# Fitting a minibinder to an Acinetobacter YceI-like protein

An oily patch with polar groups scattered through it poses an awkward problem: a binder must cover the hydrocarbon without stranding hydrogen-bonding groups that water used to satisfy. This site, on an Acinetobacter lipid/polyisoprenoid-binding YceI-like domain-containing protein, spread that mixture across strands, loops and a helix.

Target sequence: MNIPTVWKSLCMVGLSSVSFMTQLYAAEWTLTPQTQVSFDIHSMGFLIVKGRFEQIQSSMHFDTAAPQQASAQFVLDINHLNLSKPSLQNLILGEDFFYLEKYPTATFRSQEFVPLGKGHYAIKGDLTLRGVTQPVVLDTILKPNSTDPQLLDVESKTVVNRSDFGMKKAFAGIGEKVNIEVSGQWQLK

Starting 64-residue minibinder: ERRVSFADLLRWARRHEPEEEGEFRRLARHFGKPTISVENLKVGFLLIVDSEEKFREFEREVDA

Co-folded model of the target and the binder:
Amino acid sequence: MNIPTVWKSLCMVGLSSVSFMTQLYAAEWTLTPQTQVSFDIHSMGFLIVKGRFEQIQSSMHFDTAAPQQASAQFVLDINHLNLSKPSLQNLILGEDFFYLEKYPTATFRSQEFVPLGKGHYAIKGDLTLRGVTQPVVLDTILKPNSTDPQLLDVESKTVVNRSDFGMKKAFAGIGEKVNIEVSGQWQLK
Amino acid sequence: ERRVSFADLLRWARRHEPEEEGEFRRLARHFGKPTISVENLKVGFLLIVDSEEKFREFEREVDA
Repeated sequence: MNIPTVWKSLCMVGLSSVSFMTQLYAAEWTLTPQTQVSFDIHSMGFLIVKGRFEQIQSSMHFDTAAPQQASAQFVLDINHLNLSKPSLQNLILGEDFFYLEKYPTATFRSQEFVPLGKGHYAIKGDLTLRGVTQPVVLDTILKPNSTDPQLLDVESKTVVNRSDFGMKKAFAGIGEKVNIEVSGQWQLK
Repeated sequence: ERRVSFADLLRWARRHEPEEEGEFRRLARHFGKPTISVENLKVGFLLIVDSEEKFREFEREVDA
């Protein structure tokens, strides 16, 4: 029996445990059901198509005292998308856009919370949409809710180019830039 | 690919969607060519007139 091999394995496990422990100290939050995750596309400078995601899985580890330890992630169910123009639904869910049949979810995973002061953060992370991952920055405001200490009010915004996610077909009337917004509350778990 | 002219679209709009003729004219101007594929036009049409039934009516009239 080789005792030195067993010892090396125990050391490797110990290092992994230390990394896990640092995440366990941050409070964990989830988005309330009332939270709106939405997008809009401006077209021809005056037409707007809006969409709203109805099914969201989310998790945030966040403490204002330790923003460098913070993380956030969410999963959007493309199948539960509401459009402001219902006649466009088959197109928007089709292969030229979200391609629901192949890519049923979009995901975000944060890499860094950069505090900008007064509850403002630049949340850097990766957005995966239509099977393509791109770096994005969420321009975010997190504020304690005025009446419920178990809530954080959130407003978060970013802009992406749809062609960066493989949505390359040019259509008359649909713009390139997609504004993405999160508005609502994180709830303490 | 099937194509239609913006002249035919604007004529159709004057008869069937006169309140939206201005928006169809803006679409034509933004696109910048006298013709457009039916597939590409469908997106712009539905942005202005949110009705697949109306688009199918347009398609039938252009073929007539």

All structures and binding outcomes here were computed, not measured. Each variant was built from, and compared with, the best design so far, called the parent. Replacements always refer to the binder.

## R26P, F31L, L47I and D50L

As far as predicted binding went, this set was strongly detrimental, leaving no reliable complex. In the parent, Arg26 and Phe31 touched target Phe46 and Ala172, binder Leu47 nestled among target Leu47, Val49 and Leu88, and Asp50 hydrogen-bonded to target Ser87. Proline can disrupt a helix and leucine's side chain cannot hydrogen-bond, but no single cause was isolated.

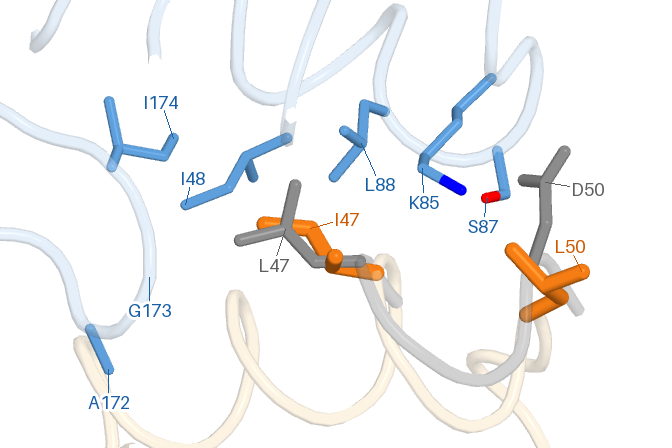
L47I and D50L near target Lys85, Ser87 and Leu88, with old side chains gray, new ones orange and target residues blue. The close-ups each come from a single predicted structure, whose polar contacts are dashed; only those that persist from model to model count as bonds in the text.

## N40T, L47R, D50S and E52T

Under this variant, the modelled interaction was heavily disfavored, and no placement was convincing. Asn40 had hydrogen-bonded to the target backbone at Ala170 and Ala172, while Glu52 only grazed target Ser87. Charge in Leu47's oily surroundings, or a shorter reach at position 50, may have contributed.

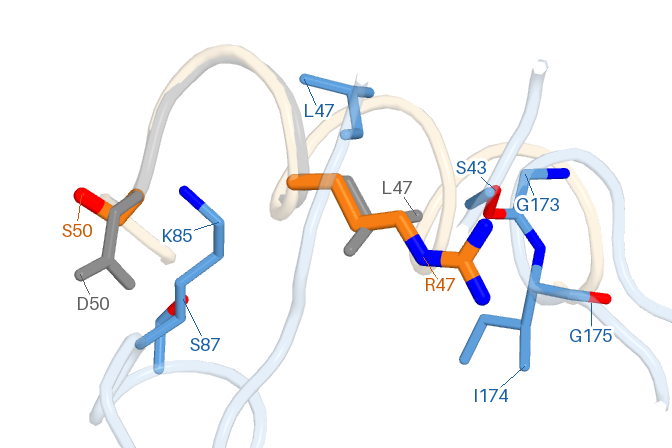
L47R and D50S laid onto the parent's pose, near target Leu47, Lys85 and Ser87.

## E23D, R26I, V43I and D50S

These replacements greatly weakened predicted binding, and the binder's position became uncertain. Glu23 and Arg26 had rested against target Phe46, and Val43 against target Leu91, Phe171 and Ile174. Every variant so far had also removed Asp50, making it a suspect.

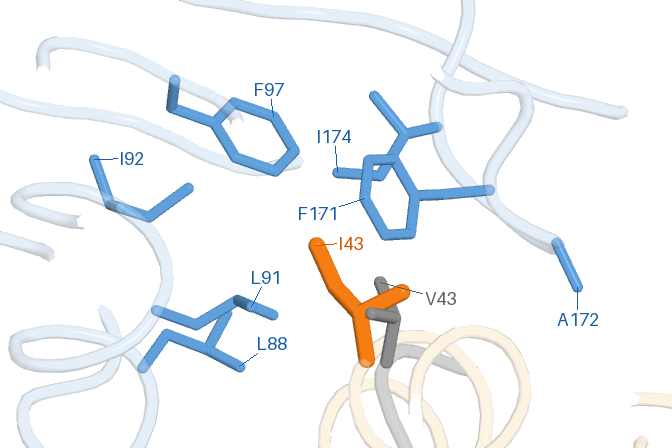
V43I near target Leu91, Phe171 and Ile174.

## N40S and G44A

For the binder carrying N40S and G44A, the computed association was favored, and this variant became the parent. Ser40 lay against target Ala172 without Asn40's hydrogen bonds. Ala44 brushed target Met44 and Leu47, giving up Gly44's backbone bond to target Ala172.

Binder Leu27 and His30 gained contact with target Phe46, Phe31 moved from target Ala172 to Met44, and Glu39 lost its salt bridge to target Lys169. Better nonpolar contact, or alanine's preference for helices, may have outweighed the polar losses, though neither replacement was tested alone.

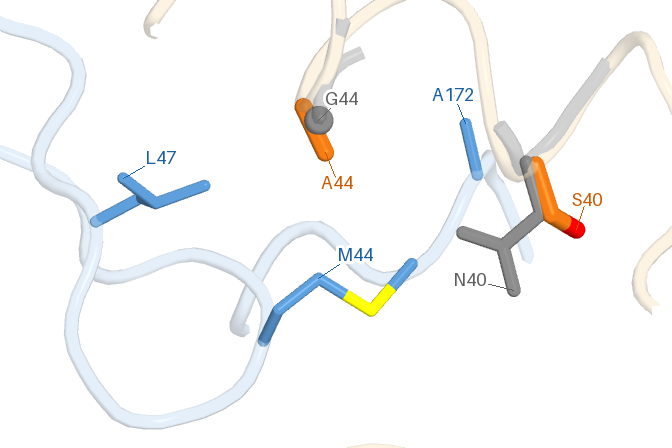
N40S and G44A near target Met44, Leu47 and Ala172, with the old binder laid onto the new pose.

## E19D, E21A, L41A and K54T

With these replacements, predicted binding improved, and all were carried forward. None of the positions touched the target consistently, before or after. Elsewhere, binder Glu23, Phe31 and Val43 gained contact with target Phe46, Ala172 and Leu91 respectively, while Leu27 and His30 left target Phe46. The benefit was presumably indirect, and the contacts did not explain it.

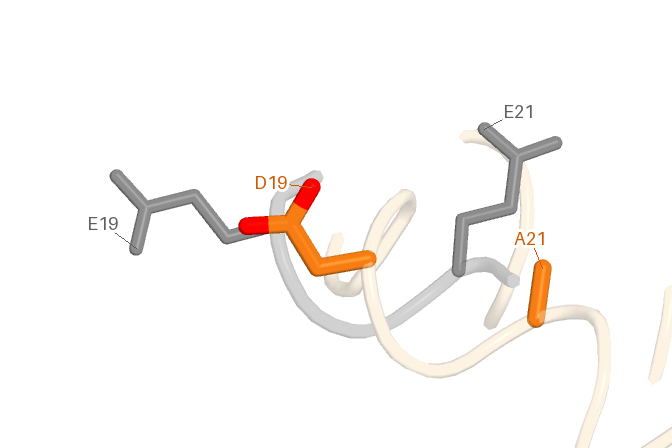
E19D and E21A, with no target residue close enough to draw.

## E23L

Modelled with the target, the E23L variant seemed no different as a binder, so the parent stayed. Leucine leaned on target Phe46 just as glutamate had, suggesting that either side chain supplied enough hydrocarbon for this contact.

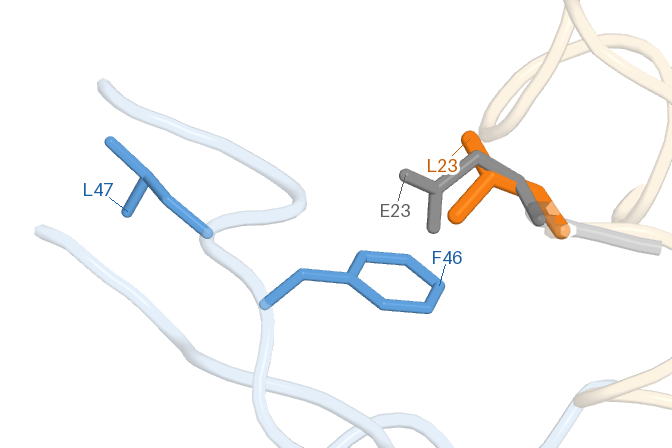
E23L beside target Phe46 and Leu47.

## L47Y and S51L

For predicted binding, this pair was very damaging. Binder Leu47 had touched target Leu88 and made a backbone hydrogen bond to target Lys85. Tyrosine kept the first contact but lost the bond, instead hydrogen-bonding to target Ser43 and the Ala172 backbone. Position 51 skimmed target Ser87 either way. New hydrogen bonds apparently did not guarantee a better fit.

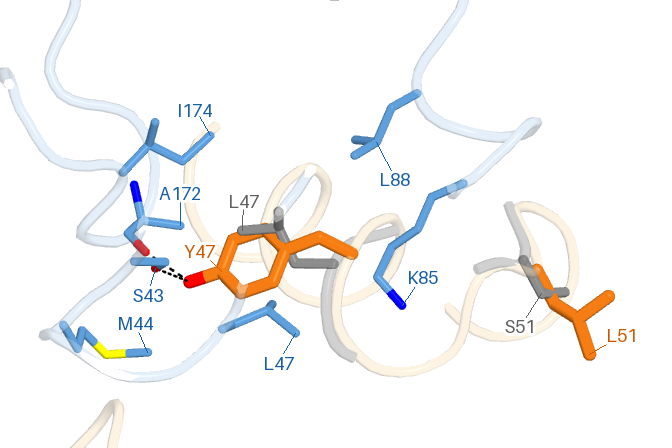
L47Y and S51L, with target Ser43, Lys85, Leu88 and Ala172.

## E23M, L27R, A44R and L46E

Under this set, the computed interaction was strongly disfavored, with no dependable arrangement. Glu23 had met target Phe46, while binder Leu27, Ala44 and Leu46 lay by target Met44, Ala172 and Leu88 respectively. Putting charges against those nonpolar partners probably carried a steep cost in lost hydration.

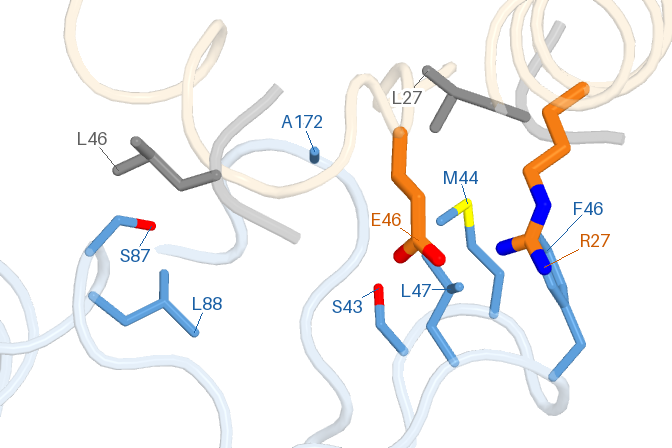
L27R and L46E laid onto the parent's pose, near target Met44, Phe46 and Leu88.

## E59R

E59R had essentially no effect on predicted binding and was not kept. Neither side chain made lasting target contact from the fourth helix, which probably explained why reversing the charge mattered so little.

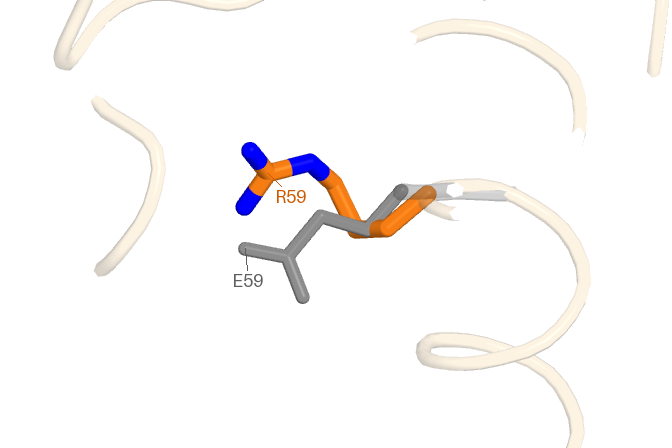
E59R, with no target residue within drawing range.

## R26Y, H30Y, V43M and A44F

With these replacements, the modelled association fell far behind the parent's. Tyr26 kept Arg26's contact with target Phe46 and added a hydrogen bond to the target Met44 backbone, while Tyr30 stayed against that methionine. Binder Met43 retained target Leu91 and Phe171 but traded Ala172 for Ile174, and Phe44 pressed on target Ala172. Binder Leu47 lost target Leu88, so the added bulk may have disturbed the neighboring fit.

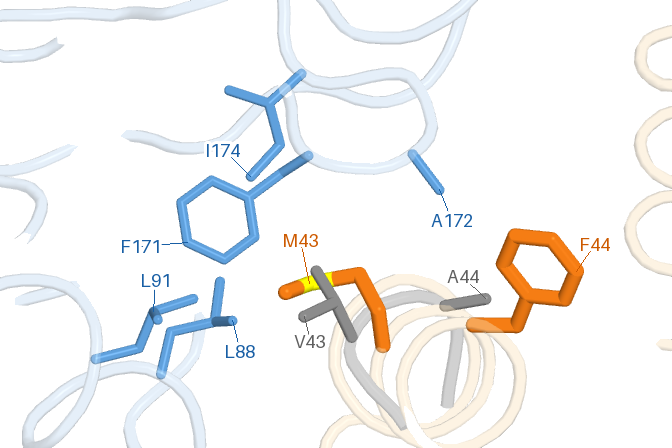
V43M and A44F near target Leu91, Phe171, Ala172 and Ile174.

## W12F

With W12F, computed binding improved, giving a new parent. Neither aromatic residue made steady target contact from the first helix. Binder Leu27, His30 and Ser40 gained contact with target Phe46, Gly45 and Ala172 respectively, while Glu39 moved away from the like-charged target Asp96. Glu23 lost target Phe46, and Phe31 lost target Ala172. The smaller ring may have let the binder's helices settle differently.

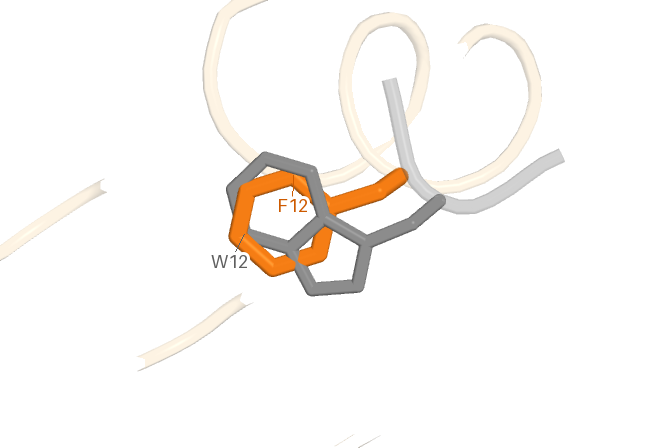
W12F, with no target residue near enough to show.

## L47Y

Modelled by itself, L47Y appeared to make a much weaker binder, with no trustworthy bound structure. Leucine had fitted against target Leu47, Val49 and Leu88 while its backbone bonded to target Lys85. This isolated change suggested that the pocket suited leucine's shape and oiliness better than a long, polar-tipped ring.

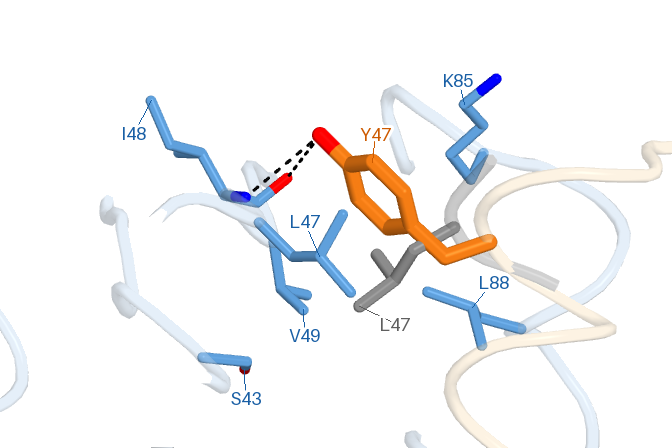
L47Y near target Leu47, Val49, Lys85 and Leu88.

## R26Y and L47Y

In terms of predicted binding, this combination was highly detrimental. Tyr26 again kept target Phe46 and bonded to the target Met44 backbone. Tyr47 abandoned leucine's pocket and the Lys85 bond for target Phe46, Ile48 and Ala172. The whole binder shifted, pulling Leu27 off target Met44 and Phe46, which was consistent with tyrosine fitting poorly at position 47.

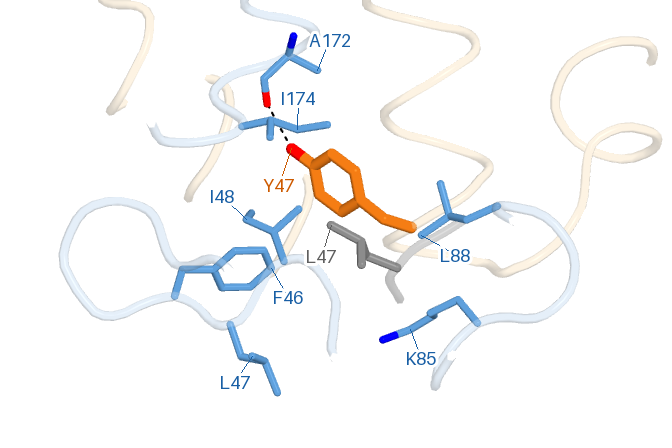
L47Y with target Phe46, Ile48, Leu88 and Ala172.

## D50M

Under D50M, the expected interaction was sharply disfavored, and the complex could not be modelled with confidence. From its loop, Asp50 had lain against target Lys85 and hydrogen-bonded to both the side chain and backbone of target Ser87. Methionine offered no comparable acceptor, so losing this polar anchor was the likely cause.

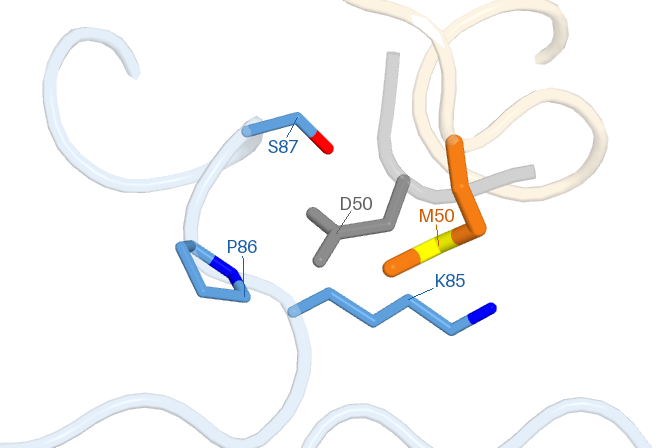
D50M beside target Lys85, Pro86 and Ser87.

## S40F and L47E

This pair severely weakened predicted binding. Phe40 extended serine's contact with target Ala172 to Met44 and Gly173. Glu47 preserved leucine's contacts and added a hydrogen bond to target Ser43, but placed a carboxylate among oily side chains. Burying that charge may have been costly, although the bulk of Phe40 could also have contributed.

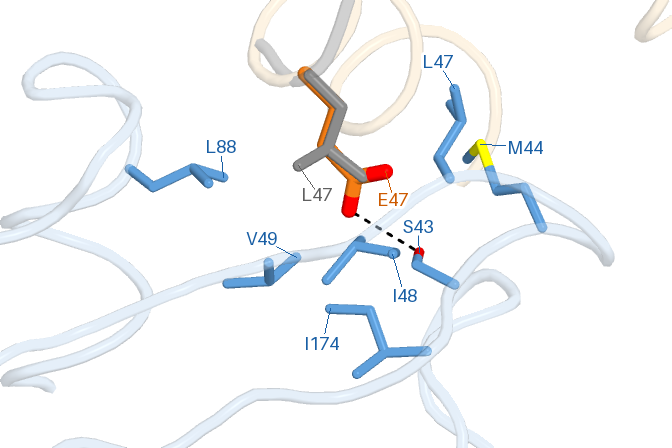
L47E among target Ser43, Leu47, Val49 and Leu88.

## D50N and E52N

For the binder carrying D50N and E52N, the computed association was far less favorable. Asn50 only skirted target Lys85, Pro86 and Ser87, without aspartate's hydrogen bonds. Asn52 made fuller contact with target Ser87 than glutamate had, and binder Val49 gained a backbone bond to it. Even a similarly shaped amide seemed a poor substitute for Asp50's carboxylate, though E52N was not separated out.

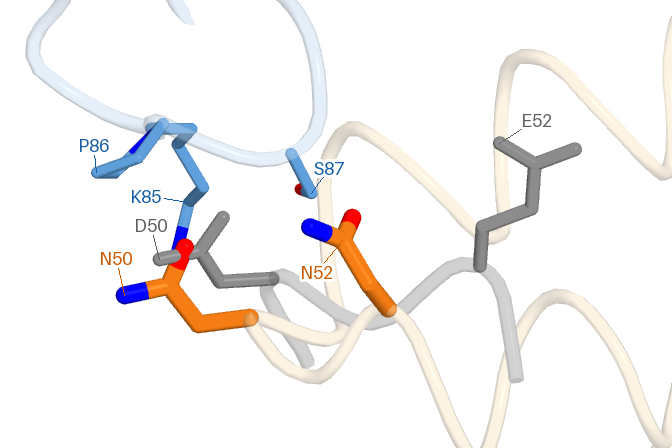
D50N and E52N near target Lys85, Pro86 and Ser87.

## L46E

With L46E, predicted binding worsened, though more moderately. Glutamate retained leucine's backbone bond to target Ser87 and its contacts with target Ser87 and Leu88, but probably suited that oily neighbor less well. Binder Glu39 also returned near target Asp96, and Leu27, His30 and Phe31 lost target Phe46, Gly45 and Met44 respectively.

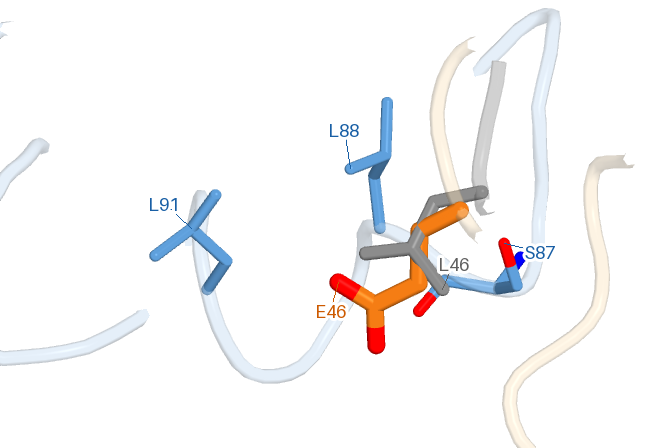
L46E near target Ser87, Leu88 and Leu91.

## The resulting design

The best design carried W12F, E19D, E21A, N40S, L41A, G44A and K54T. It was predicted to bind far better than the start, with a confidently modelled interface.

Final sequence: ERRVSFADLLRFARRHEPDEAGEFRRLARHFGKPTISVESAKVAFLLIVDSEETFREFEREVDA

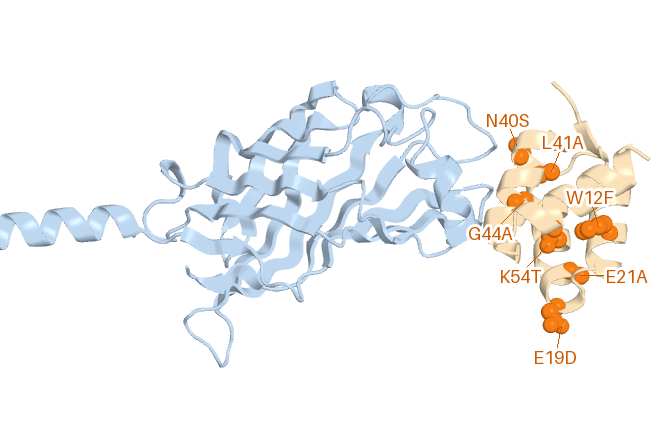
The final complex, with the target pale blue, the binder pale orange and side chains that differ from the start as orange spheres.

## What this target wants

The predictions favored leucine at binder position 47, against target Leu47, Val49 and Leu88, and aspartate at 50, hydrogen-bonded to target Ser87. Every variant altering either fared far worse, although only L47Y and D50M were tested alone. Binder Leu46 was also preferred to glutamate beside target Leu88.

Around these anchors, binder Arg26, Leu27, His30 and Phe31 covered the target's Met44–Phe46 stretch, Val43 met target Met44, Ala172 and Ile174, and Ile48 touched target Leu47. Small residues at binder positions 40 and 44 were favored as a pair, and changes away from the interface, notably W12F, also helped.

The models argued against charge on the oily contacts, extra bulk along the third helix's binding face, and trading away Asp50's carboxylate. They favored a snug nonpolar fit with a well-placed polar anchor over simply adding hydrogen bonds.